The target is a DUF2158 domain-containing protein from Bradyrhizobium. Its binding site spans several strands and their neighboring loops, a surface that mixes hydrophobic, polar and charged side chains. The binder is a nanobody of 119 residues.

Target sequence: MDLKAGDVVMLKSGGQPLTVAEVKDNEVLCLWMGMEGELFRQTLPLAVLVQVEEDDEDDEDEDDDEE

Starting nanobody: QVQLQESGGGLVQAGGSLRLSCAASGTPSSPLYTGWYRQAPGKQREWVAGILSNGITVYADFVKGRFTISRDNAKNTVFLQMNSLKPEDTAVYYCNRFEYGVDPDGQPWGKGTQVTVSS

Here is the predicted structure of the unmutated complex.
């Protein structure tokens, strides 16, 4: 798993997504927003995270030709 | 509010074992992640092991099967069983936890528990 700032991750146990702010060694500074707009941050070990695929380029997205 | 207290450290010879405890007090909660970290003098704090709320356990590479993290939900306590200790394991050991709605800036690191491994 190759993370960089701006990537989206979540705990391997699931839950809400977190944004990567910084990766240093095997630790990741994660950001998330509270319900009142608070910015929270905490460092978590890389080993408990999975990347949420947003840049997968799953671009069978145009259904412009079948109709 | 939750406060964490580490205990179980001590002086042991290389090859020995210790069992560390991370006890939580104050308002009961169910953290999504609890982890053990360590810091030797003049070094940066480094991650050792973690346990997720669903029971998944993870370990830093240097552990190589020597440590086991576990949790006693009835007592809100997380343990680190450390076997086959080496002088390189000498450090102060800390625990920390993660919960979505808890501001980590208001949850400072505890005093830790000293582990000293002599050769």
């Amino acid at each position: 798993m190759d993370l960089k700032a701006g990537d989206v991750v979540m705990l391997k146990s699931g839950g809400q997504p977190l944004t990567v702010a910084e990766v240093k060694d095997n630790e990741v500074l994660c950001l998330w927003m509270g319900m009142e707009g608070e910015l929270f941050r905490q460092t978590l070990p890389l080993a408990v995270l999975v990347q949420v695929e947003e840049d997968d380029e799953d671009d069978e997205d145009e259904d412009d030709d079948e109709e | 509010q939750v406060q964490l207290q580490e205990s179980g450290g001590g002086l042991v010879q290389a090859g020995g074992s210790l069992r560390l405890s991370c006890a939580a007090s104050g308002t009961p909660s169910s953290p999504l992640y609890t982890g053990w970290y360590r810091q030797a003098p003049g070094k940066q704090r480094e991650w050792v092991a973690g346990i997720l709320s669903n029971g998944i356990t993870v370990y830093a590479d240097f552990v190589k099967g020597r440590f086991t993290i576990s949790r006693d939900n009835a007592k809100n306590t997380v343990f680190l069983q450390m076997n086959s200790l080496k002088p390189e394991d000498t450090a102060v050991y800390y625990c920390n936890r993660f919960e979505y709605g808890v501001d980590p800036d208001g949850q400072p690191w505890g005093k830790g528990t000293q582990v000293t491994v002599s050769s």

Residues are numbered sequentially along each chain, not by an antibody scheme. All structures and effects described here are model predictions, and none has been tested in the lab.

At the start, the nanobody's CDR1 loop rests on target L11, L44, P45 and V48, its CDR2 on target K12, S13, A47 and V48, and its CDR3 on a patch that includes target Q16, W32, F40 and Q42. Each round makes substitutions in the parent sequence, the best design so far, and is judged against it.

## Round 1: N54→S and V58→A

Both substitutions shorten CDR2 side chains: N54 rests against target S13, and V58 against target A47. Together, N54→S and V58→A leave the nanobody a far weaker predicted binder.

The variant cannot be placed reliably on the target, so there are no new contacts to read. Losing the fit of N54 may matter, but this pair does not separate the two effects. Neither is kept.

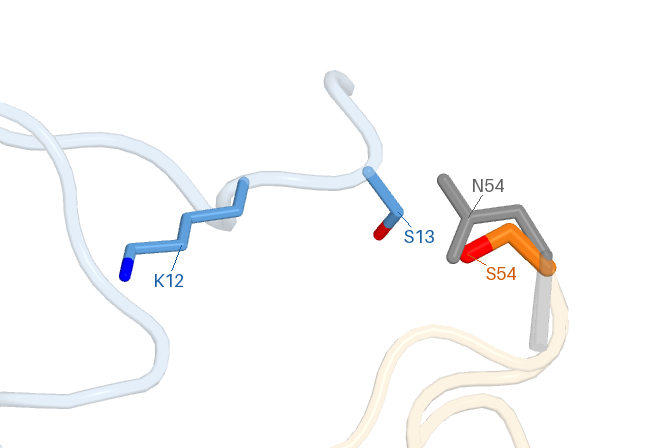
N54→S near target K12 and S13, with the variant overlaid on the parent's pose, the old side chain gray, the new one orange and target residues blue. Throughout, dashed lines are the polar contacts of just the one model drawn; the text goes by what most predictions agree on, which may be fewer bonds.

## Round 2: V58→M and Y100→I

V58 touches target A47, while Y100 in CDR3 lies against target Q16 and hydrogen-bonds to its backbone. The predicted outcome of V58→M with Y100→I is a loss of binding.

M58 reaches target K12, A47 and V48, but binder I56 loses its contact with K12. I100 still touches target Q16, without the hydrogen bond. The branched isoleucine may offer too little in exchange for that bond, or the methionine may displace its neighbor. The parent sequence stays.

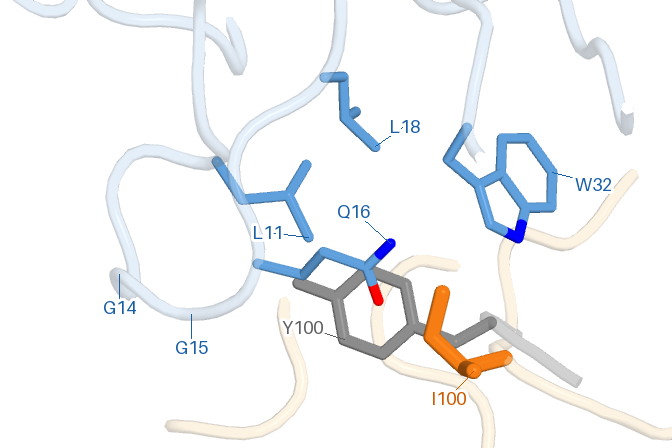
Y100→I among target L11, Q16, L18 and W32.

## Round 3: Y100→M and D103→Y

The binder is changed by Y100→M, which removes the hydroxyl bonded to target Q16, and D103→Y, which replaces an aspartate lying against target F40. What follows is enhanced predicted binding.

M100 contacts target Q16, L18 and W32, suggesting that a flexible, nonpolar chain suits this largely hydrophobic patch. Y103 only grazes target F40. Nearby, binder P104 gives up its contact with target Q42, and both P104 and G106 gain backbone-to-backbone hydrogen bonds with target R41. Better packing and backbone pairing could each contribute, and both substitutions enter the parent sequence.

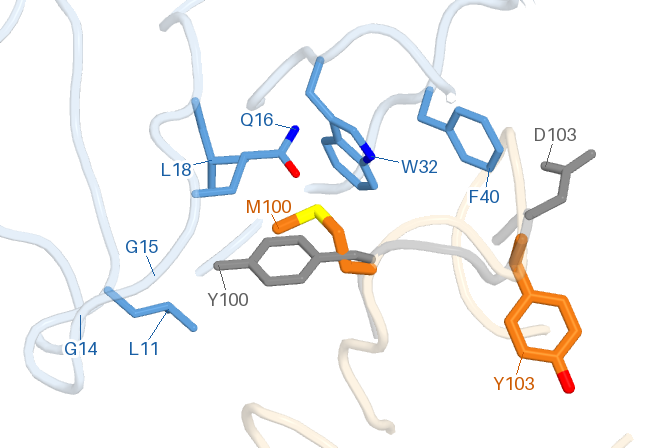
Y100→M and D103→Y with target Q16, L18, W32 and F40.

## Round 4: Y103→D and Q107→T

Y103 and Q107 make only glancing contact with target F40 and Q42, respectively. When you put Y103→D and Q107→T into the binder, predicted affinity falls.

D103 still brushes target F40, T107 has no lasting contact, and binder G106 loses its backbone bond to target R41. These peripheral residues may help by shaping the loop. Both substitutions are dropped.

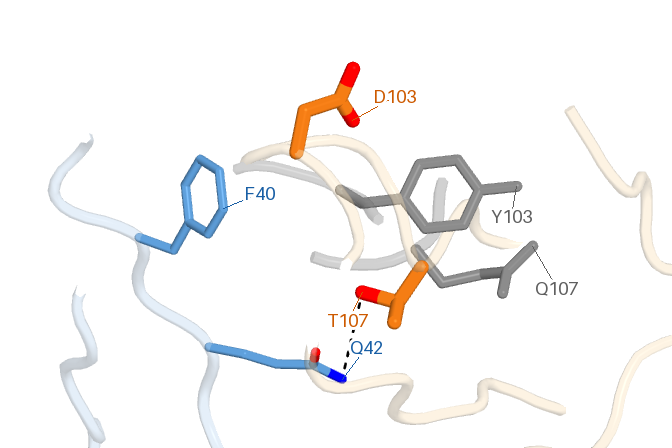
Y103→D and Q107→T beside target F40 and Q42.

## Round 5: V58→A and G101→W

V58 sits against target A47, and G101, with no side chain, scarcely reaches target W32 and F40. V58→A and G101→W leave the nanobody a stronger binder in the model.

A58 keeps the contact with target A47. W101 spreads over target Q16, W32, G34 and F40, and binder M100 gains a backbone hydrogen bond to W32. A broad ring settling on an aromatic surface is the likeliest explanation, although it is not tested alone. Both substitutions are carried forward. That alanine is tolerated here also casts suspicion on N54→S in round 1.

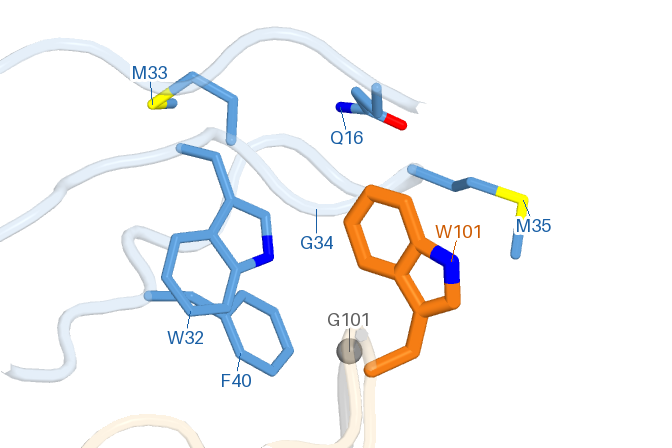
G101→W with target Q16, W32, G34 and F40.

## Round 6: W101→G and P104→E

W101 covers the patch around target W32, while P104 touches target F40 and pairs with the backbone of target R41. The computed outcome of W101→G with P104→E is a large loss of binding.

G101 makes no stable contact, and E104 touches target F40 without the backbone bond. Binder M100 also loses its bond to target W32, and binder L52 its contact with target L11. Uncovering the aromatic patch while loosening the loop probably explains the size of the drop. The parent sequence stands.

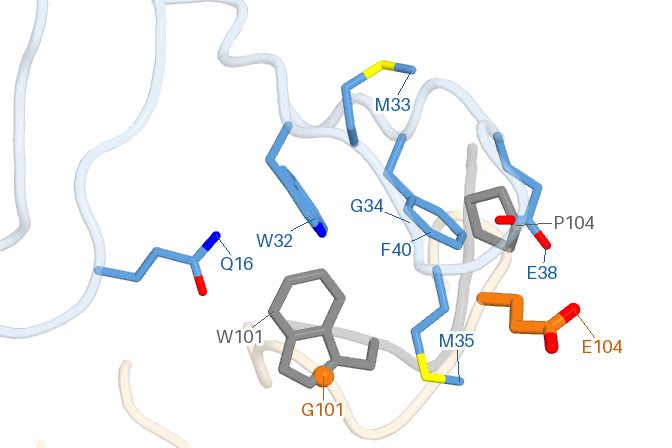
W101→G and P104→E with target Q16, W32, G34 and F40.

## Round 7: S30→I and P104→E

The binder is changed by S30→I, at a CDR1 position with no regular target contact, and P104→E, at the proline that meets target F40 and R41. Predicted binding is impaired.

I30 stays out of the interface, and E104 merely skims target R41, without the proline's packing or hydrogen bond. Proline restricts the backbone, so it may hold CDR3 in a shape that fits this strand. Neither substitution is kept.

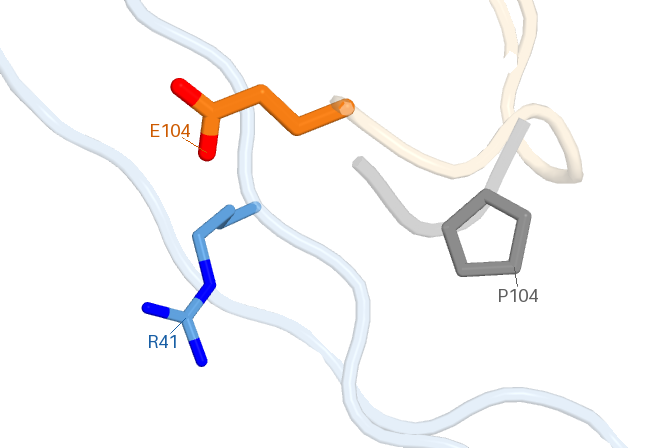
P104→E near target R41, with the parent overlaid on the new pose.

## Round 8: S53→D and P104→E

S53 in CDR2 lightly touches target S13, and P104 lies along target F40 and R41. When you introduce S53→D and P104→E, modelled affinity falls.

D53 gains a hydrogen bond to target S13, and binder Y103 settles against target F40. However, E104 has no persistent contact, and binder R97 loses its backbone bond to target Q42. The gains apparently cannot cover the losses in CDR3, and the parent sequence is unchanged.

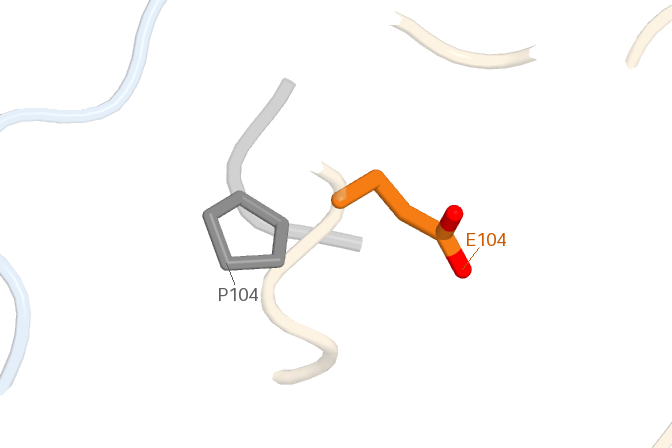
P104→E, with the parent overlaid on the new pose.

## Round 9: Y33→L and P104→E

Y33 in CDR1 spans target L44, P45 and V48, while P104 engages target F40 and R41. Y33→L and P104→E leave the nanobody a weaker predicted binder.

The smaller L33 no longer reaches target L44, and E104 lies against target Q42. Binder Y103 picks up target E38 and F40, but the bond from binder R97 to target Q42 disappears, as does a salt bridge from binder D105 to target R41. Either substitution could be responsible, and both are set aside.

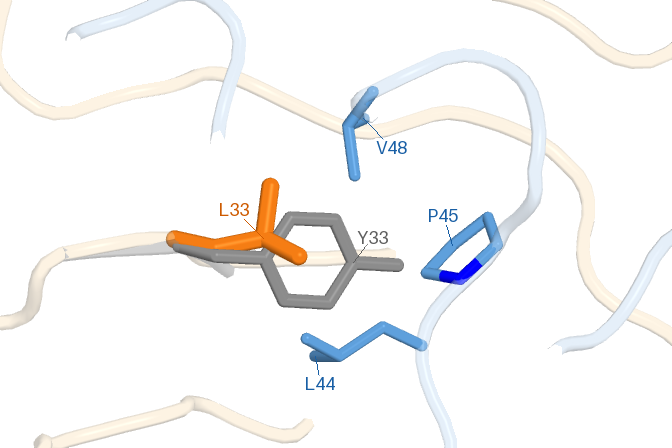
Y33→L beside target L44, P45 and V48.

## Round 10: P31→G and Y33→L

P31 makes no consistent contact, whereas Y33 covers target L44, P45 and V48. The expected outcome of P31→G with Y33→L is a loss of binding.

G31 remains off the target. L33 again misses target L44, and binder R97 again loses its bond to target Q42. The repetition suggests that this hydrophobic patch needs the reach of the ring, though glycine could also loosen CDR1. The parent sequence stays.

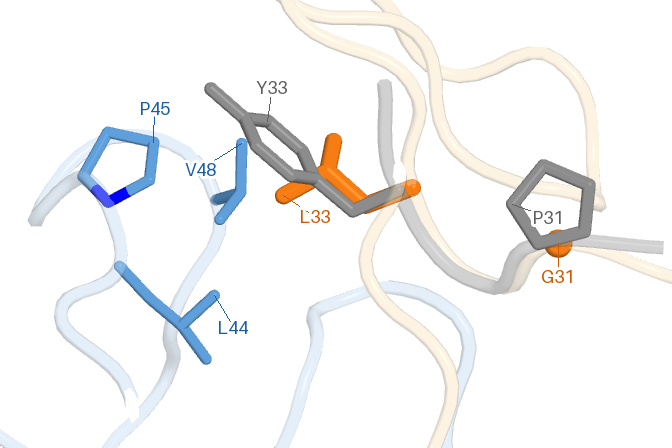
Y33→L and P31→G with target L44, P45 and V48.

## Round 11: S30→I and G106→D

The binder is changed by S30→I, outside the contact surface, and G106→D, at a glycine whose backbone bonds to target R41. What follows in the model is impaired binding.

Neither new residue holds on to the target. Binder P104 loses its hold on target F40 and R41, and binder R97 its bond to target Q42, although binder Y103 gains target E38 and F40. Glycine may permit a backbone shape that aspartate disfavors. Neither substitution is retained.

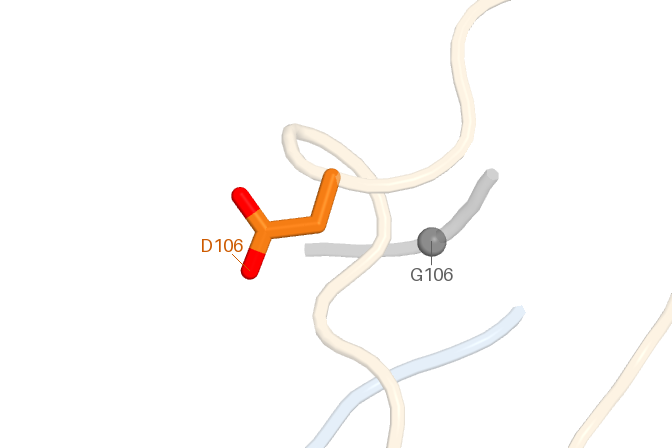
G106→D, with the parent overlaid on the new pose.

## Round 12: L52→D and M100→D

L52 nestles among target L11, K12, S13 and V48. M100 lies on target Q16, L18 and W32, with a backbone bond to W32. When you put L52→D and M100→D into the binder, predicted affinity falls steeply.

No dependable binding arrangement emerges. A plausible cause is the cost of stripping water from charged aspartates at two largely nonpolar sites. The variant is discarded.

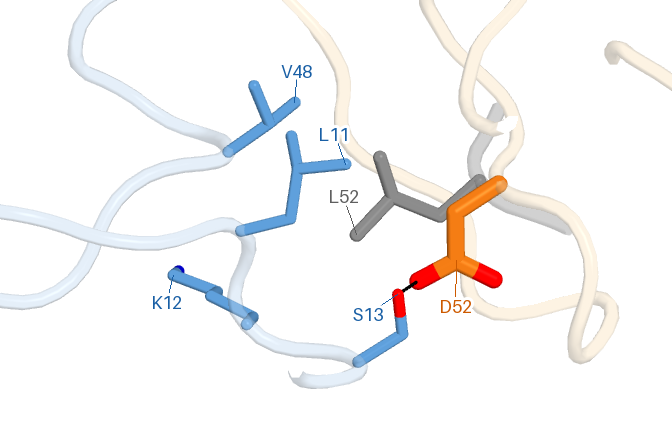
L52→D with target L11, K12, S13 and V48.

## Round 13: L52→N and M100→P

The same positions, L52 by target L11 and V48 and M100 by target L18 and W32, now receive uncharged residues. L52→N and M100→P leave the nanobody a much weaker binder by prediction.

Again the model finds no convincing placement, so avoiding charge is not enough. Asparagine is probably too polar to stand in for leucine, while proline lacks methionine's reach and cannot donate a backbone hydrogen bond. The parent sequence keeps L52 and M100.

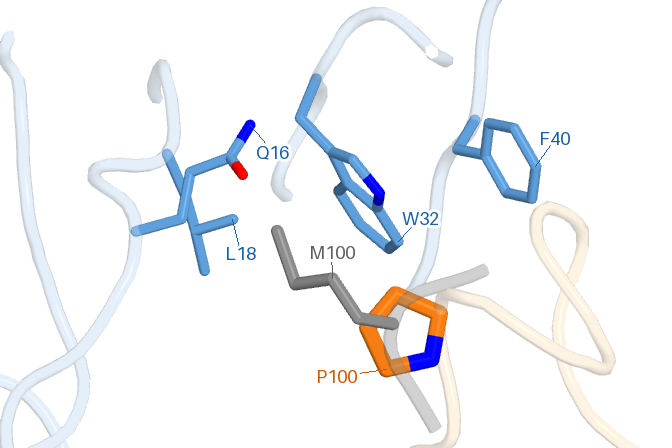
M100→P near target Q16, L18, W32 and F40, with the variant overlaid on the parent's pose.

## Round 14: Y103→D and P104→E

Y103 brushes target F40 and R41, the same residues that P104 engages more closely. The predicted outcome of Y103→D with P104→E is a loss of binding.

Yet D103 bonds to the backbone of target R41. E104 keeps the backbone pairing, lies against target R41 and Q42, and bonds to the backbone of target T43. Elsewhere, binder L52 loses target L11 and binder R97 its bond to target Q42. The contacts alone do not explain the result, though adding negative charge against an acidic target may carry a cost. Both substitutions are dropped.

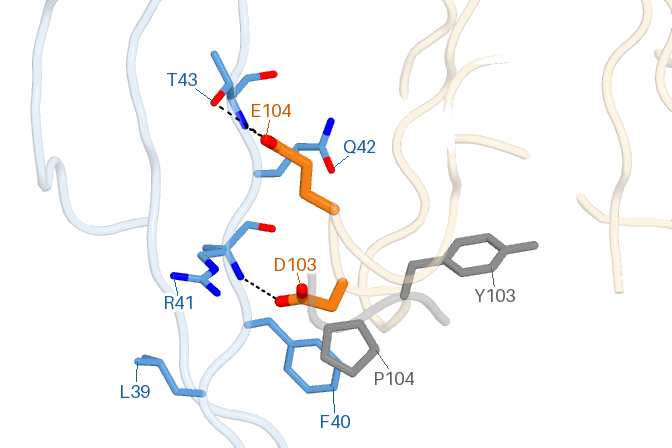
P104→E and Y103→D along target L39 to T43, with the parent overlaid on the new pose.

## Round 15: F98→Y and P104→L

F98 sits among target L11, L18, W32, Q42 and L44, and P104 meets target F40 and R41. The binder is changed by F98→Y and P104→L, and predicted binding is severely impaired.

Both Y98 and binder M100 lose contact with target L18. L104 only grazes target Q42, and the salt bridge from binder D105 to target R41 breaks. The hydrophobic pocket may accommodate a hydroxyl poorly, but removing the proline could share the blame. The parent sequence stands.

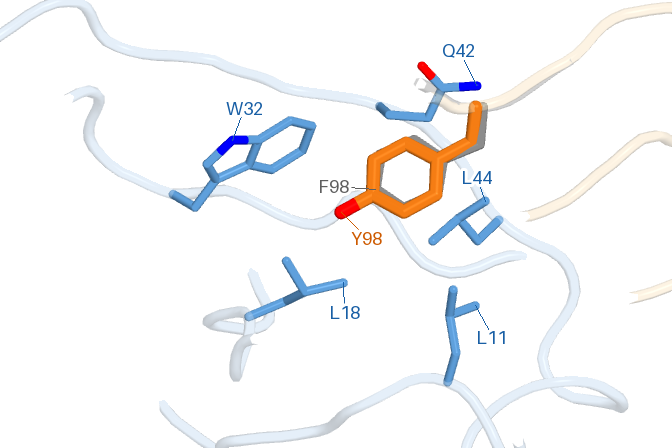
F98→Y among target L11, L18, W32, Q42 and L44.

## Round 16: S53→E and V102→G

S53 just reaches target S13, and V102 just reaches target F40. When you put S53→E and V102→G into the binder, computed affinity holds about level.

E53 has no settled contact, and G102 still skims target F40. Neither original side chain seems to carry much of the interface. With no clear gain, the parent sequence is retained.

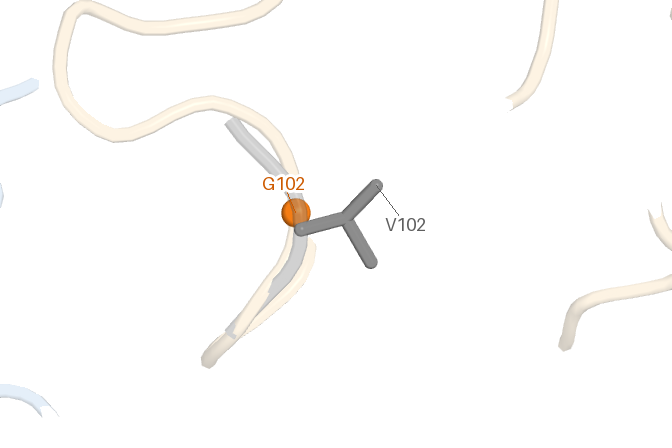
V102→G in the binder's CDR3.

## Round 17: I56→F and P104→G

I56 leans on target K12, while P104 touches target F40 and bonds to target R41. I56→F and P104→G leave the nanobody a weaker predicted binder.

F56 keeps target K12 and adds V48. G104 preserves the backbone bond but loses target F40, suggesting that proline's ring contributes packing or stiffness beyond that bond. A cost from the bulkier F56 cannot be excluded. Neither substitution is kept.

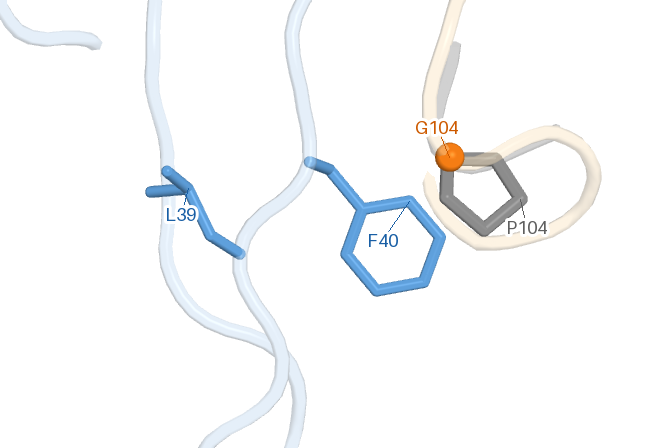
P104→G near target L39 and F40.

## What this target wants

The best design comes from round 5 and carries V58→A, Y100→M, G101→W and D103→Y. It is predicted to bind far better than the starting nanobody, with moderate confidence in the modelled interface.

Final sequence: QVQLQESGGGLVQAGGSLRLSCAASGTPSSPLYTGWYRQAPGKQREWVAGILSNGITAYADFVKGRFTISRDNAKNTVFLQMNSLKPEDTAVYYCNRFEMWVYPDGQPWGKGTQVTVSS

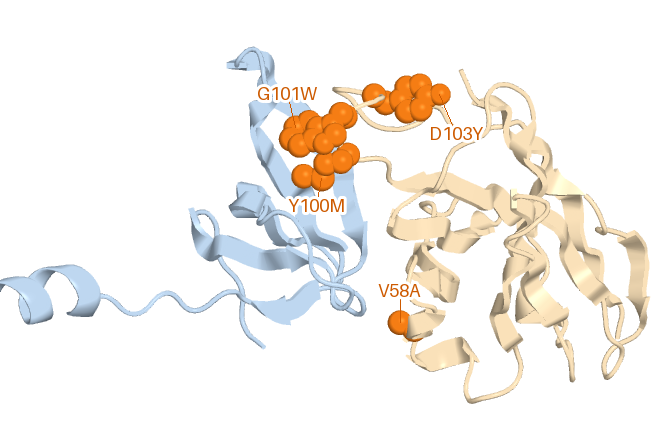
The final complex, with the target pale blue, the binder pale orange and the side chains that differ from the start as orange spheres.

The predictions favor a CDR3 that covers the surface around target L18, W32 and F40 with nonpolar side chains: phenylalanine at binder position 98, flexible methionine at 100 and broad tryptophan at 101. They also favor a loop that pairs with the backbone of target R41 through P104 and G106, supported by the D105 salt bridge and the bond from R97 to target Q42. Binder Y103 may help shape that loop despite touching little.

In the other loops, the preferred design has an aromatic Y33 over target L44, P45 and V48, a hydrophobic L52 by target L11 and V48, and N54 against target S13. A small side chain suffices at binder position 58, and positions 53 and 102 appear tolerant.

Because the substitutions come in pairs, these individual preferences remain inferences. Taken together, the predictions argue against polar replacements for L52 or F98, aspartate or proline at 100, smaller side chains at 33 or 101, and giving up P104 or G106, even for extra hydrogen bonds.